Target, the acyl carrier protein of Myxococcus: MTDEQIRGVVHQSIVRVLPRVRSNEIAGHLNLRELGADSVDRVEILTSILDSLRLQKTPLAKFADIRNIDALVAFLAGEVAGG

Starting design, a 94-residue minibinder: MKDLLKEAAKLGAKQVLDYVKSLLADFTKRVEIKNGSPYVVRSSKDFDFIFYKRNSQWILIVELKADEDDDDDVNSVAYYIDDEDYVEEVLKNN

Predicted starting complex, target first:
């Protein structure tokens, strides 16, 4: 699975949970709070991504240090590759 | 305050629940509805603890309320909780 495909899943999950956000507005330097997500929205976005990538066993606490969308994509790419 | 959140992220869900239970006397409680699902919020001076059930799975969110030097970093950490009876015990007290 390519980084481009992973980024697509991330964007799709964000738009599904935050329908006012357009995919082209999701710049890599932004974080979920800047896109308008509260803490529950963040969990819903992350769990949607993990379901789509078949990574449901990943502890949510591993995302505590993810600072922006670029870091999120990079982290997920590592998880998909098996570590 | 972010050091506390980092330490919480290293703990398991049970250890965090034990901590929440130990603080119950200082908490206020409210119930919110989001997308048709109830969310129980236990609020203290420094933290919000948010409990909800997603697809038969309990989730706890620990959210830091302090924002003195909030630089847009994530201010919360989340846990899946498998021990449903313990969660209900923690929430049963005011």
């Amino acid at each position: 699975m390519t980084d481009e495909q992973i980024r697509g899943v991330v964007h799709q999950s964000i738009v599904r949970v935050l329908p006012r956000v357009r995919s082209n507005e999701i710049a890599g330097h932004l974080n979920l709070r800047e896109l308008g997500a509260d803490s529950v929205d963040r969990v819903e976005i992350l769990t949607s991504i993990l379901d789509s990538l078949r990574l449901q066993k990943t502890p949510l606490a591993k995302f505590a240090d993810i600072r922006n969308i670029d870091a999120l994509v990079a982290f997920l790419a590592g998880e998909v590759a098996g570590g | 305050m972010k050091d506390l959140l980092k330490e919480a992220a290293k703990l398991g869900a049970k250890q965090v629940l034990d901590y929440v239970k130990s603080l119950l006397a200082d908490f206020t409680k409210r119930v919110e509805i989001k997308n048709g699902s109830p969310y129980v919020v236990r609020s203290s001076k420094d933290f919000d603890f948010i409990f909800y059930k997603r697809n038969s799975q309990w989730i706890l969110i620990v959210e830091l309320k302090a924002d003195e030097d909030d630089d847009d970093d994530v201010n919360s950490v989340a846990y899946y909780i498998d021990d449903e009876d313990y969660v209900e015990e923690v929430l049963k007290n005011n």

The site centred on the target's helical residues S39 to T47, where hydrophobic V40 and V43 lay among acidic D38, D41 and E44. Beside them was a nonpolar patch of L60, A61 and A64, with basic R33, R42 and R67 along one flank. The binder laid its strands across this surface and reached the basic flank with an acidic loop. All structures and binding effects described here were computed, and none was measured.

## Trial 1: A8L, K34R, V74Y

A8L, K34R and V74Y together were predicted to be beneficial and were kept, forming the incumbent, or best design so far. In the binder's loop, V74 had rested on target R42, whereas the larger tyrosine reached A64, D65 and R67. Binder R34 preserved lysine's salt bridges to target D38 and D41, and helix position 8 made no lasting contact. The ring's broader coverage may have helped, but its effect was not isolated.

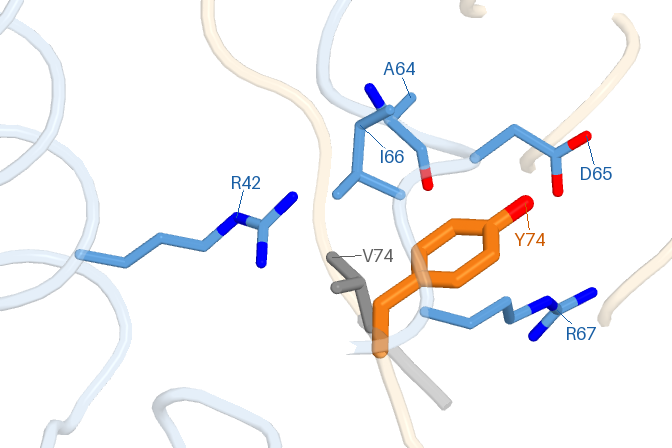
Binder V74Y with target R42, A64, D65 and R67, showing the old side chain in gray, the new in orange and the target in blue. Dashes in these pictures mark polar contacts in a single prediction; some don't hold up in repeat predictions, and the text doesn't count them.

## Trial 2: A78L, Y80W

A78L with Y80W, both in strand 5, was predicted to diminish binding. Leucine kept the backbone hydrogen bond to target A61 and reached V43, while tryptophan bonded to the backbone of target T58. However, binder I61 lost target V40 and binder Y79 lost target A61, suggesting that the extra bulk displaced neighbours.

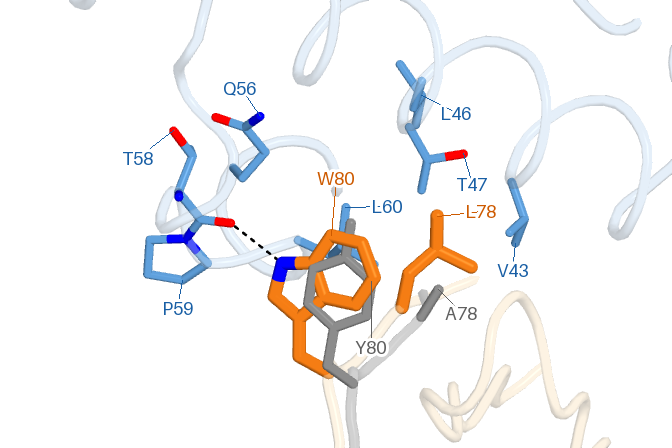
Binder A78L and Y80W with target V43, T47, T58 and L60.

## Trial 3: D71N, D73G

The loop substitutions D71N and D73G were predicted to be neutral and were not kept. Position 71 gave up a salt bridge to target R33, and position 73 lost its packing against target N31 and R67. A new hydrogen bond from binder S76 to target R42 may have compensated.

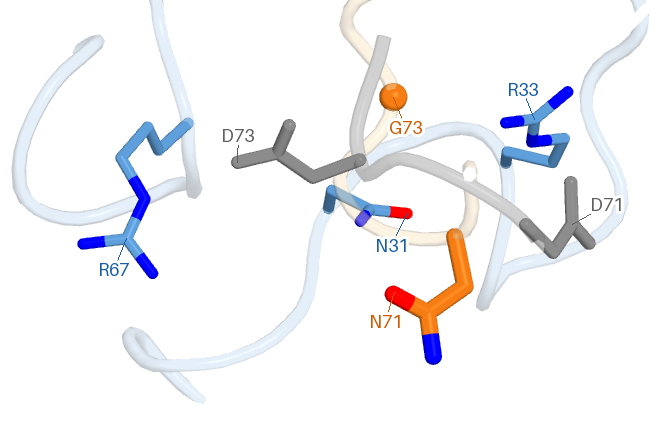
Binder D71N and D73G with target N31, R33 and R67.

## Trial 4: I59V, A66L

Pairing I59V with A66L was predicted to boost binding, and both joined the incumbent. In strand 4, the shorter valine still met target V43, while loop position 66 stayed off the interface. Binder Y80 gained a hydrogen bond to target T47, perhaps because the sheet settled differently.

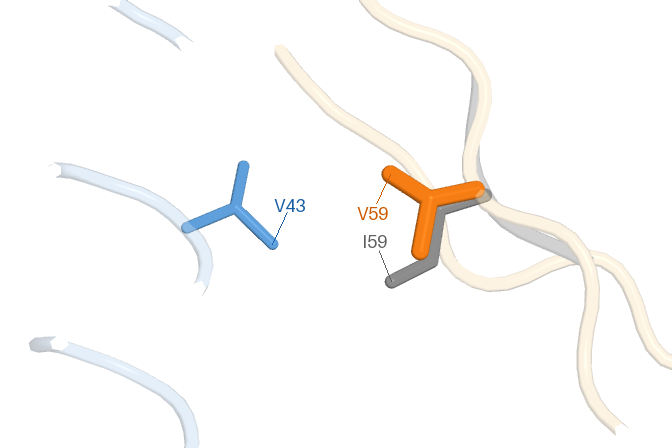
Binder I59V with target V43.

## Trial 5: R54K, Y80W

The prediction for R54K with Y80W was neutral, so the incumbent stood. In strand 3, lysine preserved arginine's salt bridge to target E44. Tryptophan covered target T47 and L60 but, lacking tyrosine's hydroxyl, lost the hydrogen bond to T47. Binder V59 also slipped off target V43.

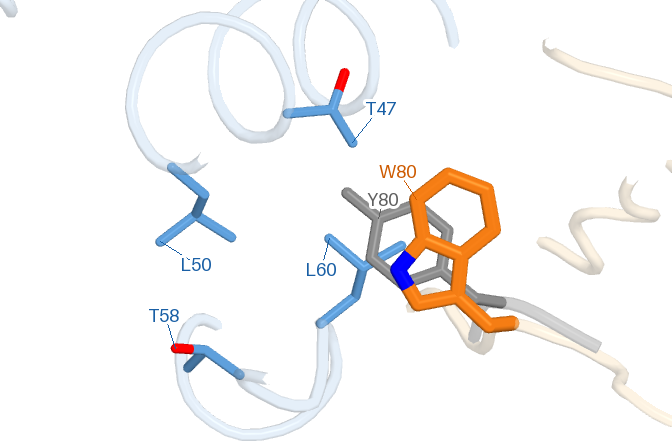
Binder Y80W with target T47, L50, T58 and L60.

## Trial 6: Y79F, Y80W

Y79F and Y80W left predicted binding about the same and were set aside. Phenylalanine settled against target A61, which tyrosine had only grazed. Position 80 traded its hydrogen bond to target T47 for one to the T58 backbone, plausibly an even exchange.

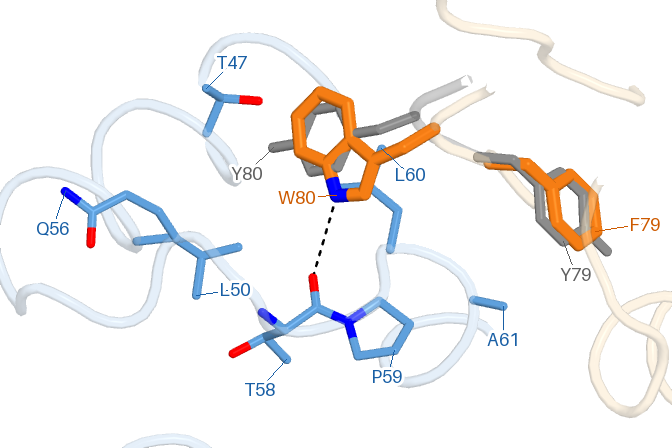
Binder Y79F and Y80W with target T47, T58, L60 and A61.

## Trial 7: A9E, E68D, Y74V

A9E, E68D and the reversion Y74V were predicted to be neutral, leaving the incumbent unchanged. Tyrosine, by now resting only on target A64, gave way to a valine touching both R42 and A64. Binder E9 sat near the like-charged target D65, possibly offset by a new salt bridge from binder K6 to D65. Position 68 stayed out of contact. Tyrosine thus appeared dispensable in this setting.

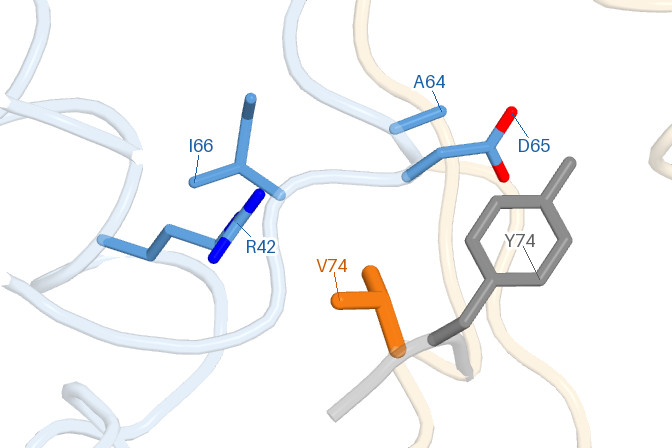
Binder Y74V with target R42, A64 and D65.

## Trial 8: Y74K, A78I

Y74K with A78I was predicted to be strongly deleterious. Tyrosine had lain against target A64, and alanine against L60 with a backbone hydrogen bond to A61. The variant could not be placed reliably on the target, so its contacts were unknown. Branched isoleucine may have crowded the backbone pairing, or nearby target arginines may have repelled lysine.

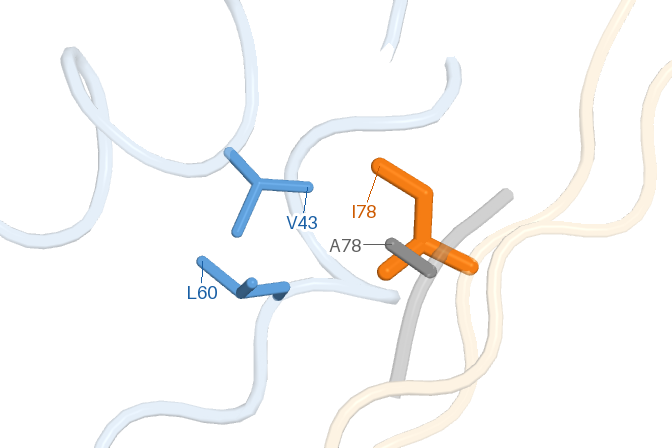
Binder A78I with target V43 and L60.

## Trial 9: R54K, N75R

R54K with N75R was predicted to be beneficial, and this design became the incumbent. Lysine held the salt bridge to target E44 but left T47, and binder Y52 lost its hydrogen bond to E44. Where asparagine had only brushed target R33, arginine lay against it, as flat guanidinium groups can despite their like charge. Binder D73 gained a salt bridge to target R42, and binder Y74 reached target R67. Since R54K had been part of a neutral pair, a rearranged loop was a plausible but unproven explanation.

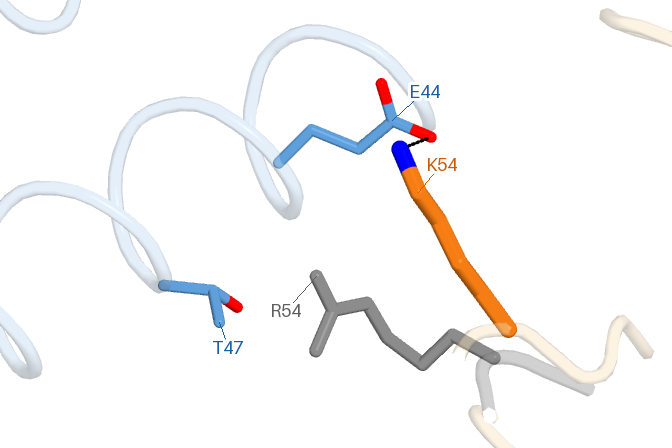
Binder R54K with target E44 and T47.

## Trial 10: D73E, R75Q

Together, D73E and R75Q were predicted to diminish binding sharply. The longer glutamate left target N31 and the R42 salt bridge for R67, while binder D72 lost its own salt bridge to R67. Glutamine lost hold of target R33. Preserving the charge at 73 was apparently not enough to preserve the loop's arrangement.

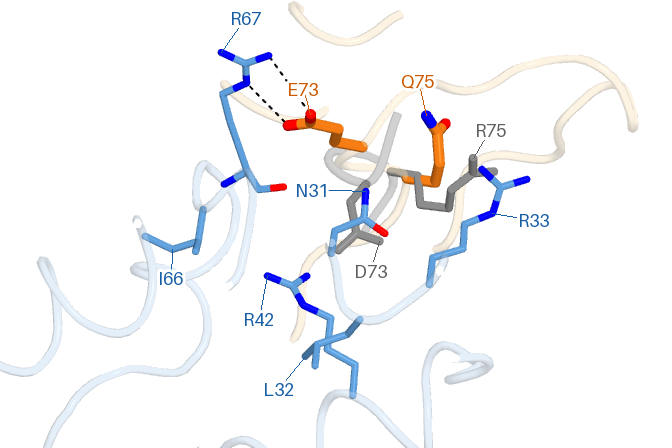
Binder D73E and R75Q with target N31, R33, R42 and R67.

## Trial 11: A9W, D70Q, A78L

The combination of A9W, D70Q and A78L was predicted to be highly deleterious. Tryptophan only skimmed the target, and position 70 lost a faint contact with target R33. Leucine again reached target V43, while binder I61, V77 and Y80 lost interactions with target V40, A64 and T47, respectively. This again suggested crowding at 78.

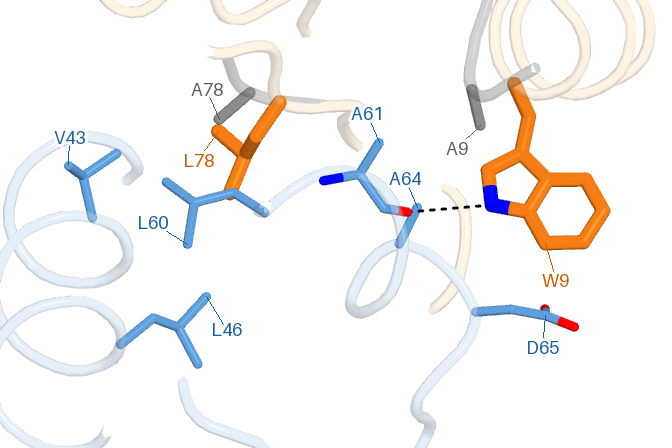
Binder A78L and A9W with target V43, L60, A61 and D65.

## Trial 12: M1L, D72K, E89K

M1L, D72K and E89K were predicted to be deleterious. Reversing the charge at 72 replaced the salt bridge to target R67 with glancing contacts at N31 and R33. Binder positions 1 and 89 lay off the interface, making the lost ion pair the likeliest cause.

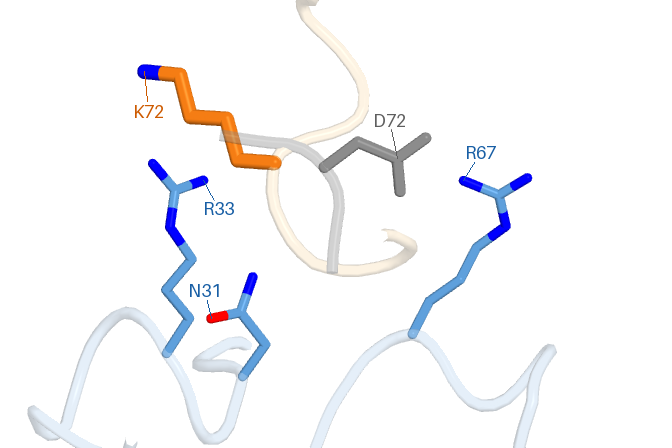
Binder D72K with target N31, R33 and R67.

## Trial 13: N35I, Y80W

With N35I and Y80W, binding was predicted to diminish greatly. Tryptophan lost tyrosine's hydrogen bond to target T47, and loop position 35 had no lasting contact in either form. Elsewhere, binder D72 and D73 lost their salt bridges and binder R75 left target R33. The local contacts did not explain that disruption.

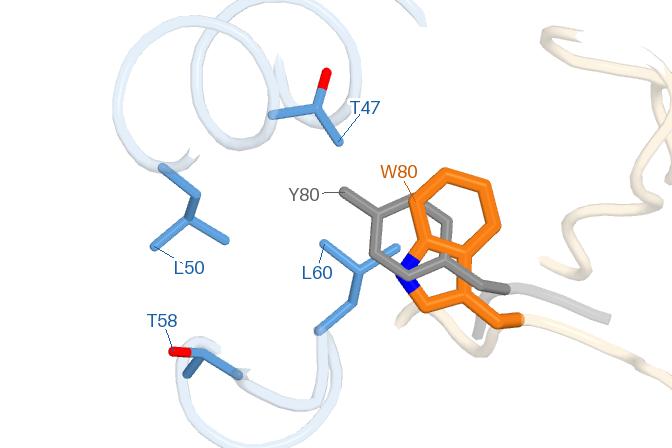
Binder Y80W with target T47, L50, T58 and L60.

## Trial 14: E63Q, D72H

E63Q plus D72H was predicted to be deleterious. Glutamine in strand 4 kept the hydrogen bond to target S39, which pointed to the loop as the cause. There, histidine exchanged the salt bridge to target R67 for a backbone hydrogen bond to R33. Binder D73 also lost its bridge to target R42, and binder Y74 left target A64 and D65.

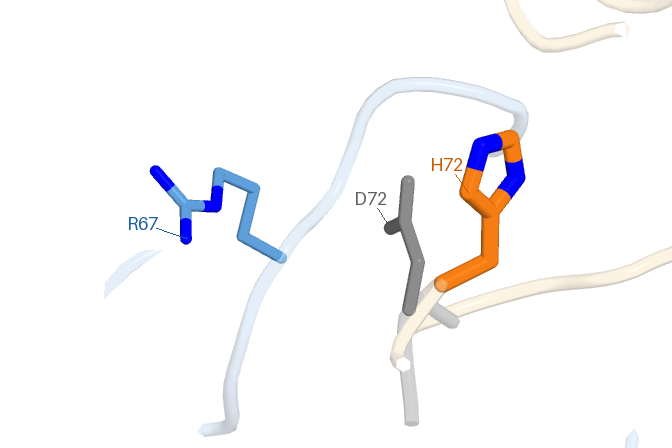
Binder D72H with target R67.

## Trial 15: L24M, Y52F, Y80W

L24M, Y52F and Y80W were predicted to diminish binding. Without its hydroxyl, the ring at 52 moved from target V40 to V43, and position 80 again swapped its bond to target T47 for the T58 backbone. Helix position 24 stayed off the interface. That swap had been tolerated earlier, so the shift at 52 may have contributed.

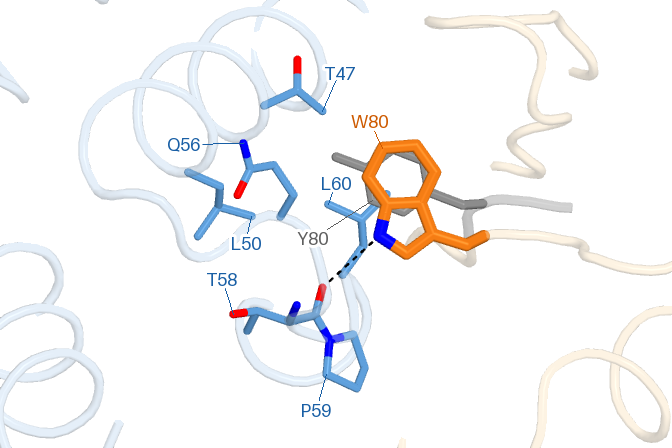
Binder Y80W with target T47, T58 and L60.

## Trial 16: E68D, D71R

For E68D with D71R, the predicted effect was strongly deleterious. Aspartate at 71 had hardly touched target N31, whereas arginine bonded to H29 and N31 and formed a salt bridge with E34. Binder D68 grazed target R33, and binder V59 lost target V43. The new polar contacts may have drawn the binder out of position, though they did not clearly explain so large a loss.

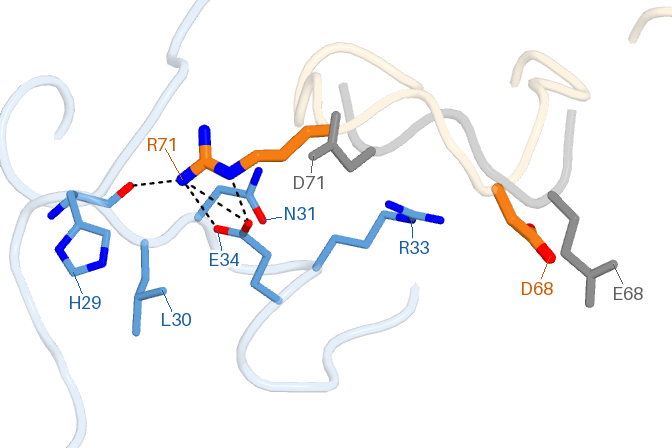
Binder D71R and E68D with target H29, N31, R33 and E34.

## Trial 17: E63K, E68F, R75H

E63K, E68F and R75H were predicted to diminish binding severely. Lysine, unable to accept a hydrogen bond as glutamate and glutamine can, lost the bond to target S39. Histidine scarcely reached target R33, and phenylalanine found no partner. Binder V59 and Y80 also lost their interactions with target V43 and T47, so the cost may have been shared.

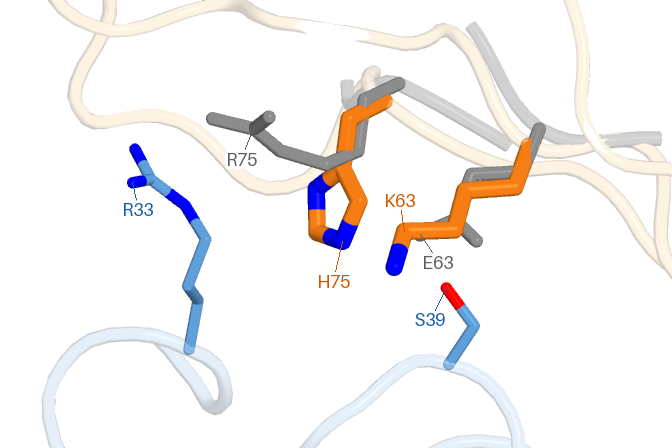
Binder R75H and E63K with target R33 and S39.

## Trial 18: D72N, S76G

D72N and S76G were predicted to be strongly deleterious. Asparagine, similar to aspartate but uncharged, gave up the salt bridge to target R67 for a backbone hydrogen bond to R33, and binder R75 lost its packing there. Position 76 touched the target only lightly either way, but glycine may have loosened the start of strand 5.

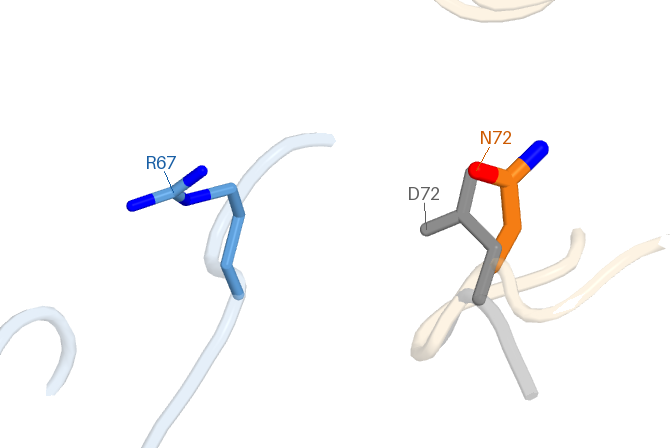
Binder D72N with target R67.

## The final design

The best design came from trial 9 and was predicted to bind far better than the start, with a confidently modelled interface. It carried A8L, K34R, R54K, I59V, A66L, V74Y and N75R.

Final sequence: MKDLLKELAKLGAKQVLDYVKSLLADFTKRVEIRNGSPYVVRSSKDFDFIFYKKNSQWVLIVELKLDEDDDDDYRSVAYYIDDEDYVEEVLKNN

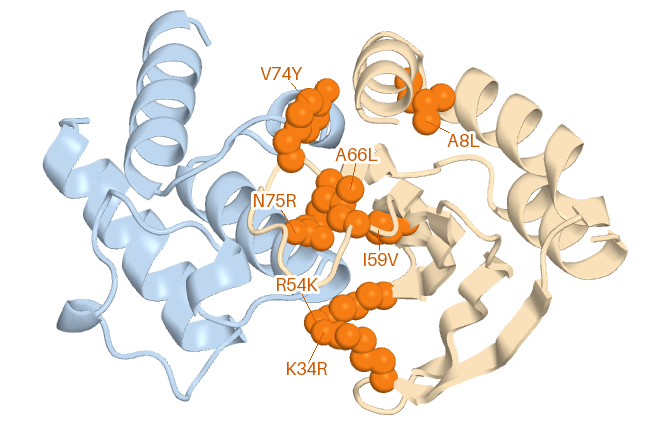
The final complex, with the target in pale blue, the binder in pale orange and substituted side chains as orange spheres.

## What this target wants

The predictions favored a hydrophobic centre, with binder Y52, V59 and I61 covering target V40 and V43. Around it, they favored a positive side chain at binder 34 for target D38 and D41, another at 54 for E44, and a hydrogen-bond acceptor at 63 for S39. Binder residues 77 to 80 covered target L60, A61 and A64, with a small alanine at 78 pairing backbones and tyrosine at 80 bonding to target T47. In the loop, they favored aspartates at 72 and 73 for target R67 and R42, and arginine at 75 against R33, while 74 tolerated tyrosine or valine.

Substitutions always came in groups, so these preferences remain inferences. The predictions argued most consistently against enlarging binder 78 or removing the negative charge at 72. Tryptophan at 80 never featured in an improvement, and new contacts were generally disfavored when they came at the expense of central packing or the loop's salt bridges to target R42 and R67.